The site on this target is built around a single tryptophan, with an arginine next to it in the same strand, two more close by, and a patch of histidines not far off. It offers an aromatic surface and positive charge side by side, and a binder has to deal with both. The target is the zinc finger of an IS204/IS1001/IS1096/IS1165-family transposase from Paracoccaceae.

Target sequence: MPYTKVILGPRYQVRLEDMAATDCVFARCLACDRTWRIATHRLHDRYPAYERLLDITREMKCPCGAVGEQFVWHVLRASISVR

The binder was a 94-residue miniprotein, changed by a few swaps at a time, each round starting from the running best.

Starting binder sequence: ESYEEFLERQHEKMLRLYRRALRLARRMSDEELLEMYRELREIVKSGVEDIRFFVSDEEPTEEIIEDMKKTMAWALREEVRKLLRRRGIEVEDQ

Modelled complex:
Amino acid sequence: MPYTKVILGPRYQVRLEDMAATDCVFARCLACDRTWRIATHRLHDRYPAYERLLDITREMKCPCGAVGEQFVWHVLRASISVR
Amino acid sequence: ESYEEFLERQHEKMLRLYRRALRLARRMSDEELLEMYRELREIVKSGVEDIRFFVSDEEPTEEIIEDMKKTMAWALREEVRKLLRRRGIEVEDQ
Repeated sequence: MPYTKVILGPRYQVRLEDMAATDCVFARCLACDRTWRIATHRLHDRYPAYERLLDITREMKCPCGAVGEQFVWHVLRASISVR
Repeated sequence: ESYEEFLERQHEKMLRLYRRALRLARRMSDEELLEMYRELREIVKSGVEDIRFFVSDEEPTEEIIEDMKKTMAWALREEVRKLLRRRGIEVEDQ
């Protein structure tokens, strides 16, 4: 597969500087079941490179009123296919 | 096709296009590479807005695809900047 889907959490934390620019971030709200996407270039415009992605996601709010801890966050990472 | 499957399929398609463009960029002359950088900068500028929500039951739209294309253009611009720096050429951010 040309990509890997990884759930953000205590055992998987990355900083913006550690993400490939082509990585894609999205979330599912556990309260209302909405899915939304965060464009990576917008994160780089707003947050310093050392910022942990998990900390950034805690600041997000769903229109339904749910806070960042009520989301399941996914990162689509480009898979490296050697050859 | 679910919304997640749609996003994954579009991401894969755009990754293939991104990789092809980067291979081409590595072979460009300094002037061609500078022009590519300027074109990518303009594409990225048009998409500089606040973070948006995309609802899971929303049909795939050209807006979602265009925003994904802007992310890839941003990524490609950063790689092109690195190539230019290796050639001793410094370019303006944004």

The structures were modelled, and every effect on binding comes from a computed interface score; nothing here was measured. In the target, W36 is the tryptophan, R37 its neighbour, and R34, R42 and R46 lie near. The binder met them with helix 1, helix 3 and the loop around residues 49 to 57.

The first round tried H11R and F53L together. The H11R and F53L substitutions were predicted to reduce affinity for the target, and by a lot, so the start stayed the running best. In helix 1, H11's side chain had hydrogen-bonded to the backbone of the target's T22 and packed against C24 and L76; loop residue F53 only grazed W36. The model gave no trustworthy placement for either new side chain. Arginine's extra length and charge may have suited H11's place poorly, but the two swaps were not separated.

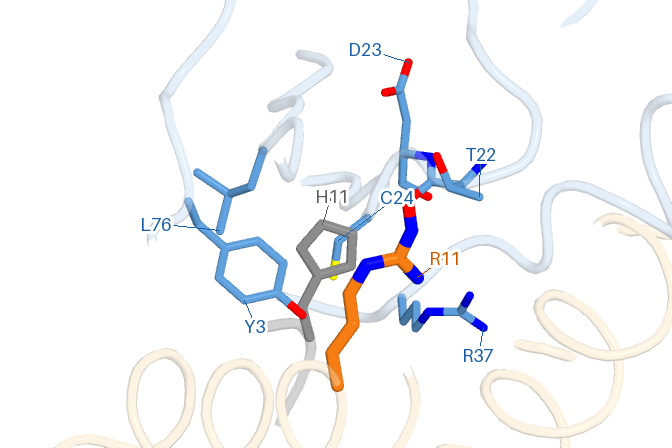
H11R in the binder, old side chain gray and new one orange, with target residues Y3, T22, D23, C24, R37 and L76 in blue. Only one of the repeated predictions is pictured each time, with dashes for its possible hydrogen bonds; the text goes by what most predictions agree on, which may be fewer bonds.

Next came M72F with Q94N. Under this pair, the predicted affinity moved downward, and neither swap was kept. M72, in helix 3, rested on the target's T22, and F72 did the same; position 94 had no steady target contact either way. The binder's S56 lost its packing on R34, but the contacts do not really explain the loss.

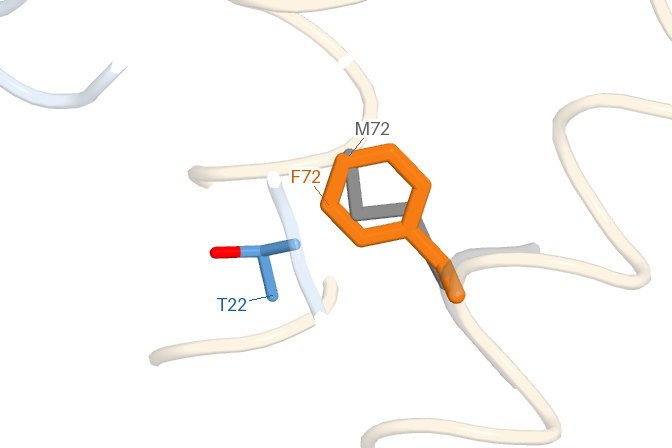
M72F in the binder, with target residue T22.

Then I51E and W74F were evaluated. This binder was predicted to bind more strongly than the running best, and both swaps were carried forward. In the loop, I51 had packed on the target's R46; E51 instead made a backbone hydrogen bond to it. In helix 3, F74 kept all of W74's neighbours, A21, H41 and H44. Around them, D50 began packing on R42 and V48 on D45, while H11 let go of L76. An acidic residue near R42 and R46 is a plausible help, though the gain belongs to the pair.

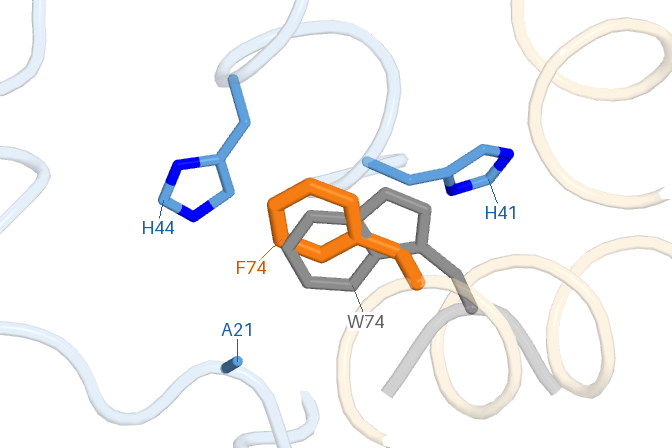
W74F in the binder, with target residues A21, H41 and H44.

The following round joined D50L to M68W. The double variant looked like a much worse binder than the running best in the prediction, and it was dropped. L50 kept D50's backbone hydrogen bond to the target's R42 and still packed there, while W68, in helix 3, held R37 and added C24. What went missing was nearby: G47's backbone hydrogen bonds to H41 and R42, and V48's contact with D45. Losing D50's negative charge beside an arginine may have contributed.

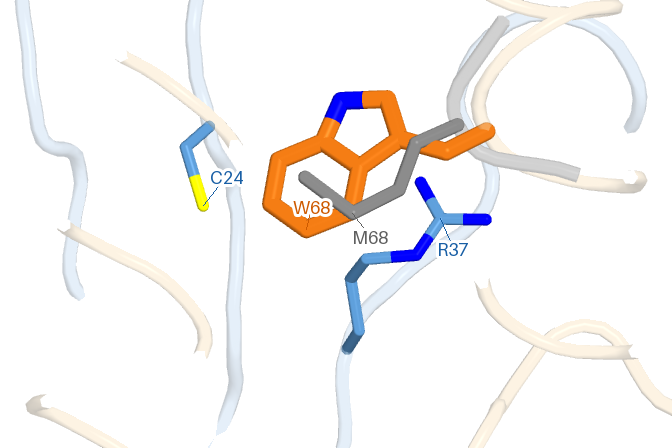
M68W in the binder, with target residues C24 and R37.

E12Q, R19L and A75L were then swapped in together. One would expect this variant, compared with the running best, to bind the target much more weakly, so the running best stood. Q12 still packed on the target's Y3 and L19 on M1, both from helix 1. L75, in helix 3, stayed on A21 but lost T22. G47's backbone bonds to H41 and R42 went too. These changes look too small to account for so large a drop, and the three swaps cannot be told apart.

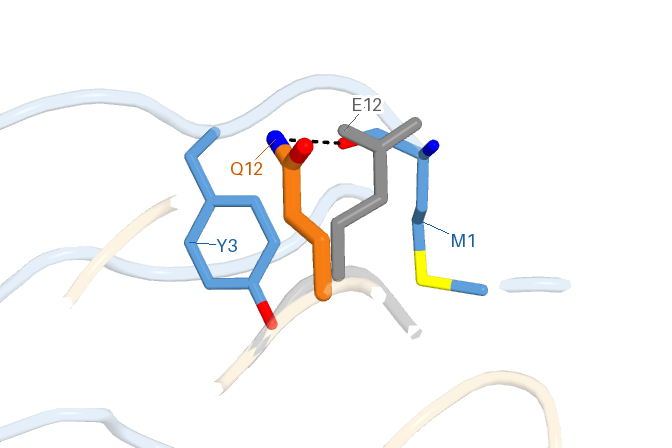
E12Q in the binder, with target residues M1 and Y3.

L7A was tried alone. It seemed to diminish predicted affinity, and L7 was retained. This helix 1 leucine had packed on the target's R37; the alanine reached F26 instead. Binder E4 lost F26, and G47 lost its backbone bonds to H41 and R42, although D50 gained a salt bridge with R42. The likeliest reason is size: alanine offers much less nonpolar surface than leucine.

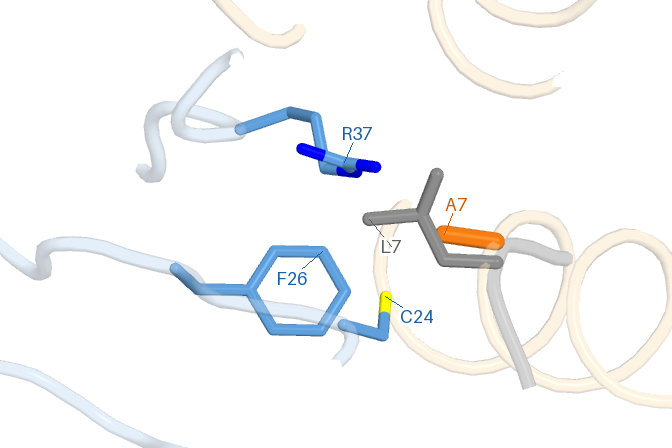
L7A in the binder, with target residues C24, F26 and R37.

V55P was also a single swap. It was predicted to enhance affinity for the target, and P55 joined the running best. In the loop, V55 had paired backbone to backbone with the target's R37 and packed on it; P55 only brushed W36. Yet binder Y3 now packed on W36 and hydrogen-bonded to the backbone of R37, and L7 reached C24. D50 lost R42, and F53 lost a backbone bond to A39. Proline's stiffness may have settled the loop in a shape that let helix 1 sit better.

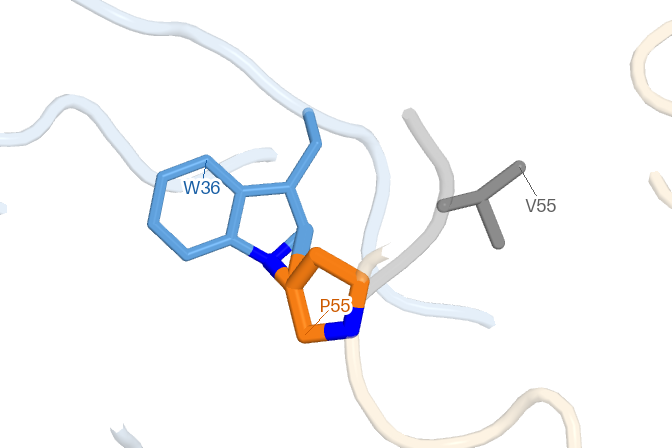
V55P in the binder, the old binder laid onto the new pose, with target residue W36.

The next round paired L7S with A75S. Under these swaps, the predicted affinity moved sharply downward, and both were discarded. L7 had been packing on the target's C24, F26 and R37, and A75 on A21 and T22. Neither serine could be placed with confidence. A small polar side chain is a poor stand-in for leucine beside F26, which agrees with the L7A result, but A75S may share the blame.

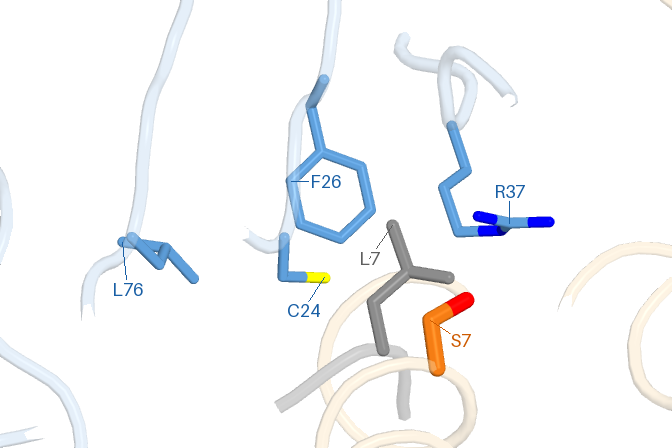
L7S in the binder, with target residues C24, F26, R37 and L76.

E49K was evaluated by itself. This binder was predicted to bind about as strongly as the running best, which was left unchanged. Loop residue 49 had no steady target contact before or after, so even a reversal of charge had little to act on. Two small contacts appeared elsewhere, L15 on the target's A78 and F53 on M60.

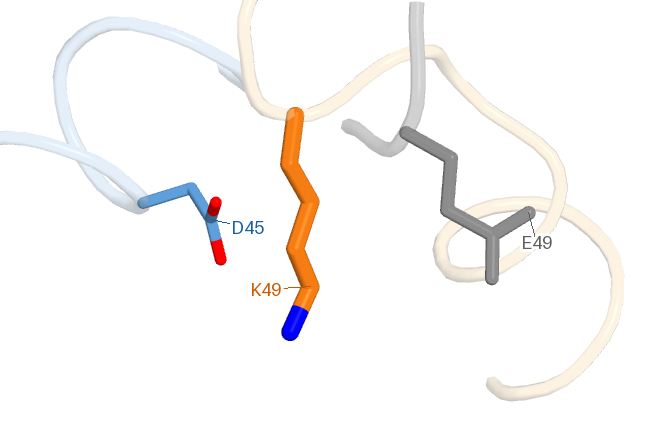
E49K in the binder, with target residue D45.

R52W, D57Q and M68Q came as a set. The triple variant looked like a far worse binder than the running best by prediction, and none of it was kept. W52, in the loop, gained packing on the target's R42, L43 and R46, where R52 had barely reached R42. Against that, D57's salt bridge with R34 and M68's packing on R37 were gone, and so were Y3's contacts with W36 and R37. Glutamine has no charge to offer R34, which may be part of the loss.

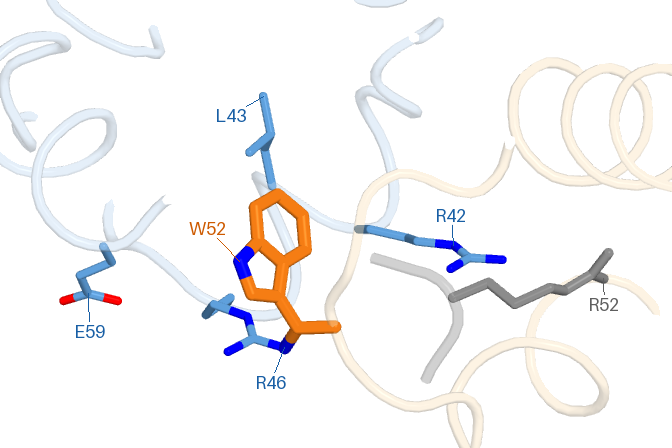
R52W in the binder, the old binder laid onto the new pose, with target residues R42, L43, R46 and E59.

E12S was tested alone. One would expect this variant, compared with the running best, to bind the target about as tightly, and it was not adopted. In helix 1, E12's side chain had hydrogen-bonded to the backbone of the target's M1. S12 gave that up but kept the backbone bond to Y3 and the packing there. Elsewhere E51 formed a salt bridge with R46, which may have offset the loss.

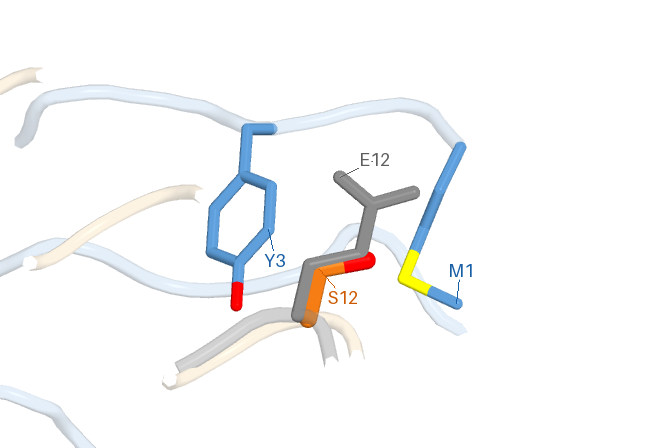
E12S in the binder, with target residues M1 and Y3.

Three helix 1 swaps followed: Y3Q, H11V and R19F. Together they seemed to diminish predicted affinity severely, and the running best held. Binder Y3 had packed on the target's T35 and W36 and bonded to the backbone of R37. H11 had bonded to the target's Y3 and the backbone of T22, while R19 barely met M1 and A78. No replacement found a reliable position. Valine cannot make H11's side-chain hydrogen bonds, but this round alone cannot say which swap mattered.

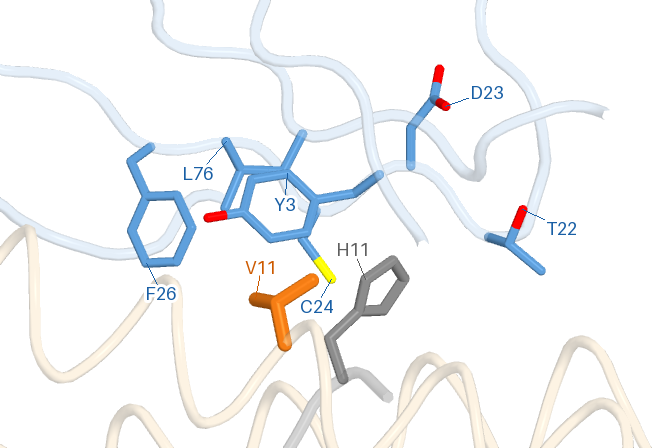
H11V in the binder, with target residues Y3, T22, D23, C24, F26 and L76.

Y3Q was then run by itself. The substitution was predicted to reduce affinity for the target greatly, so Y3 stayed. The same contacts with T35, W36 and R37 were at stake, and again glutamine had no dependable placement. This swap is therefore enough for a large predicted loss. Glutamine lacks the aromatic ring that tyrosine lays against W36, a likely reason.

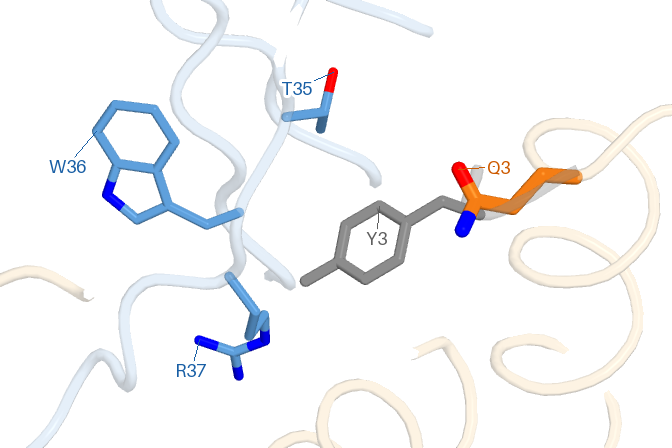
Y3Q in the binder, with target residues T35, W36 and R37.

Next were E8R, D67A and A75D. Under this trio, the predicted affinity moved far downward, and all three were rejected. D67, in helix 3, had held the target's R37 and R42 in salt bridges; E8 only skimmed Y3 and L76, and A75 sat on A21 and T22. None of the new residues was confidently placed. Alanine has no charge with which to answer two arginines, a probable cost, though its share is unknown.

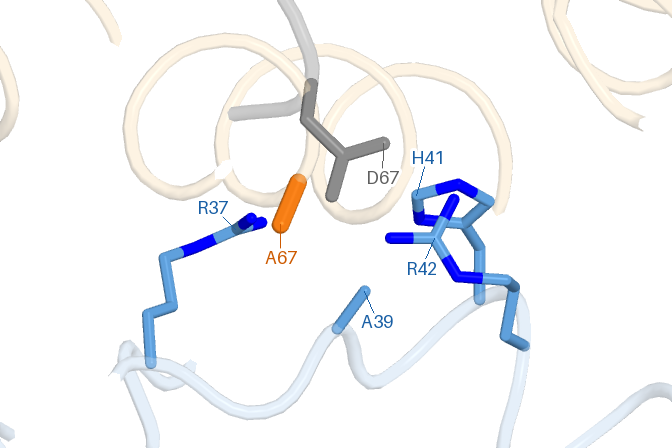
D67A in the binder, the variant laid onto the earlier design's pose, with target residues R37, A39, H41 and R42.

H11W and F53K were evaluated together. This binder was predicted to bind much more weakly than the running best, and it was set aside. W11 kept most of H11's contacts, including the side-chain bond to the backbone of the target's T22, but lost the one to Y3. F53 had by now packed on L43, R46, Y47 and I56; K53 held nothing steadily. A positive lysine close to R46 is an unpromising trade for an aromatic ring.

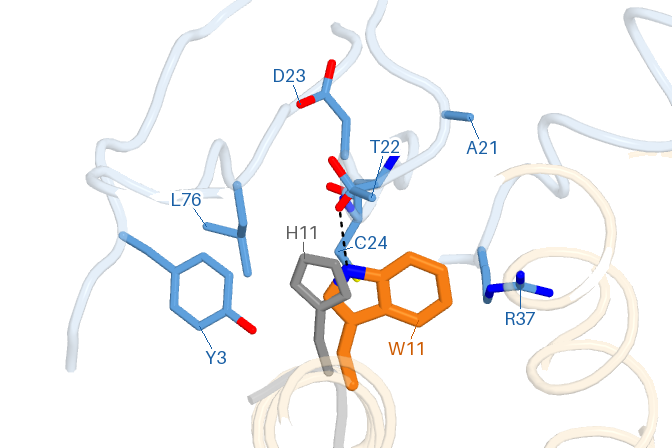
H11W in the binder, with target residues Y3, A21, T22, D23, C24, R37 and L76.

F53K returned, this time with D50G. The pair looked like a far worse binder than the running best in the prediction, and the running best was unchanged. K53 made a backbone hydrogen bond to the target's W36 but lost F53's packing on L43, R46, Y47 and I56. G50 gave up a faint touch on R42. The lost nonpolar packing at 53 is the more visible change, though not an isolated one.

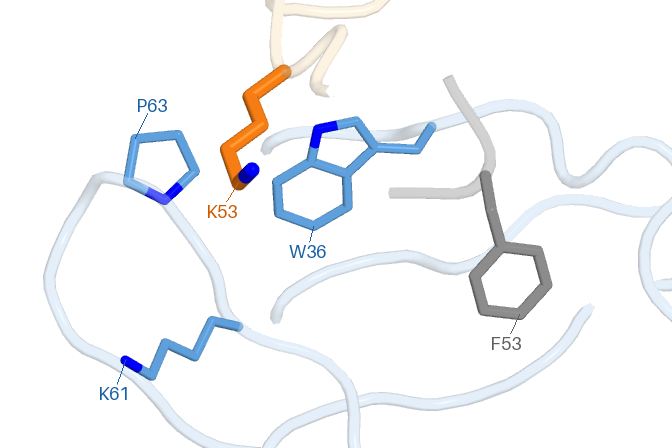
F53K in the binder, the old binder laid onto the new pose, with target residues W36, K61 and P63.

L15M and A75K were the next pair. One would expect this variant, compared with the running best, to bind the target far more weakly, and neither swap was kept. L15 had packed on the target's Y3 and T22 from helix 1, and A75 on A21 and T22 from helix 3. Both new side chains lacked a credible pose. A long charged lysine looks ill suited to a spot beside an alanine, but the methionine was not ruled out.

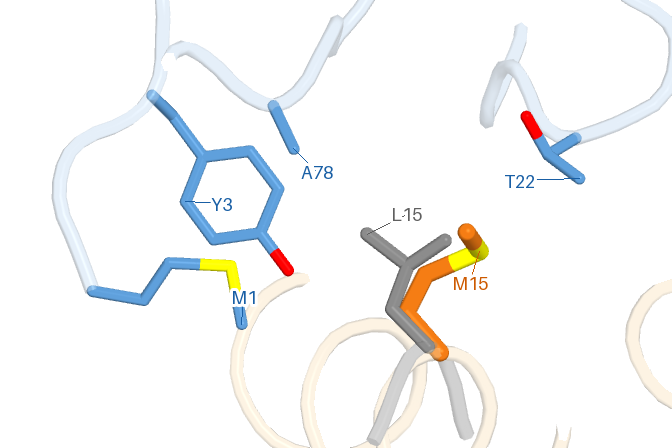
L15M in the binder, the variant laid onto the earlier design's pose, with target residues M1, Y3, T22 and A78.

Another round combined E12S, F54S and T71D. Together they seemed to enhance predicted affinity, and all three entered the running best. In helix 3, T71 had hydrogen-bonded to the target's R37 and H41. D71 formed a salt bridge with R37, bonded to H41 and to the backbone of T40 and H41, and packed on A39 and T40. In the loop, S54's side chain bonded to the backbone of K61, where F54 had only touched E59. E12S had been neutral alone, so the gain probably lies with the other two, which were not separated. Aspartate's charge facing R37 is a reasonable explanation.

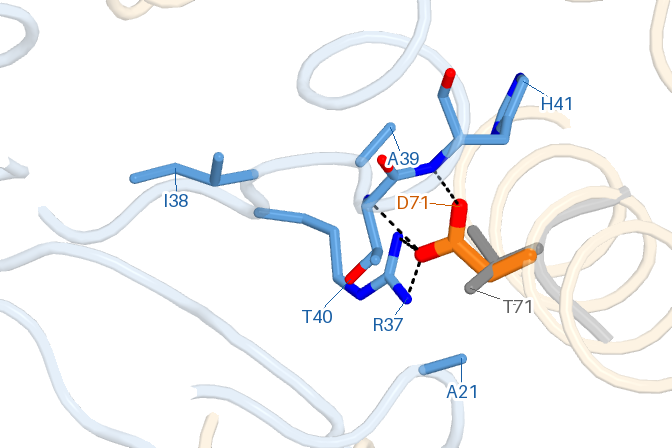
T71D in the binder, with target residues A21, R37, I38, A39, T40 and H41.

That variant was the overall best, predicted to bind far better than the start. It carried I51E, W74F, V55P, E12S, F54S and T71D.

Final binder sequence: ESYEEFLERQHSKMLRLYRRALRLARRMSDEELLEMYRELREIVKSGVEDERFSPSDEEPTEEIIEDMKKDMAFALREEVRKLLRRRGIEVEDQ

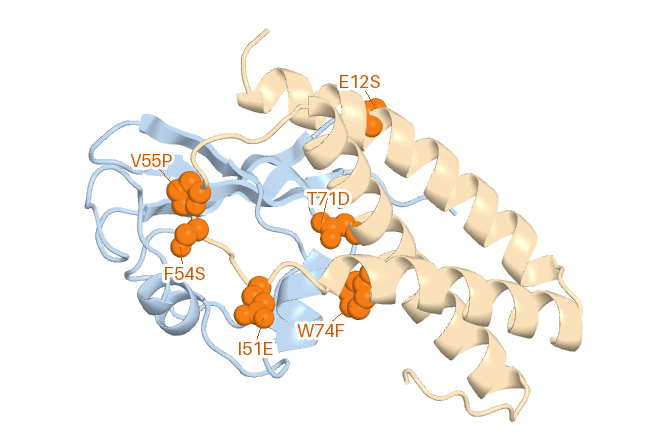
The whole final complex, target pale blue and binder pale orange, with the side chains that differ from the start as orange spheres.

What the predictions favor is a binder that answers each part of the site in kind. Position 3 wants an aromatic residue, tyrosine here, against W36; glutamine alone was costly. Position 7 wants a sizeable nonpolar side chain near C24, F26 and R37, since alanine alone lost ground. Near the arginines, acidic side chains look right: D67 bridges R37 and R42, and D71 bridges R37, though neither was tested alone. At 53, phenylalanine is the safer choice; leucine and lysine appeared only in losing combinations. The same doubt covers H11, where arginine, valine and tryptophan all failed in company, and A75, where leucine, serine, aspartate and lysine did. Both are best left alone. Proline at 55 earned its place by itself. Position 49, which touches nothing steadily, tolerated a charge reversal, and position 12 accepted serine, so these are freer places to make changes. Above all, avoid trading away the aromatic contact with W36, the nonpolar packing of L7, or the negative charge that faces the arginines.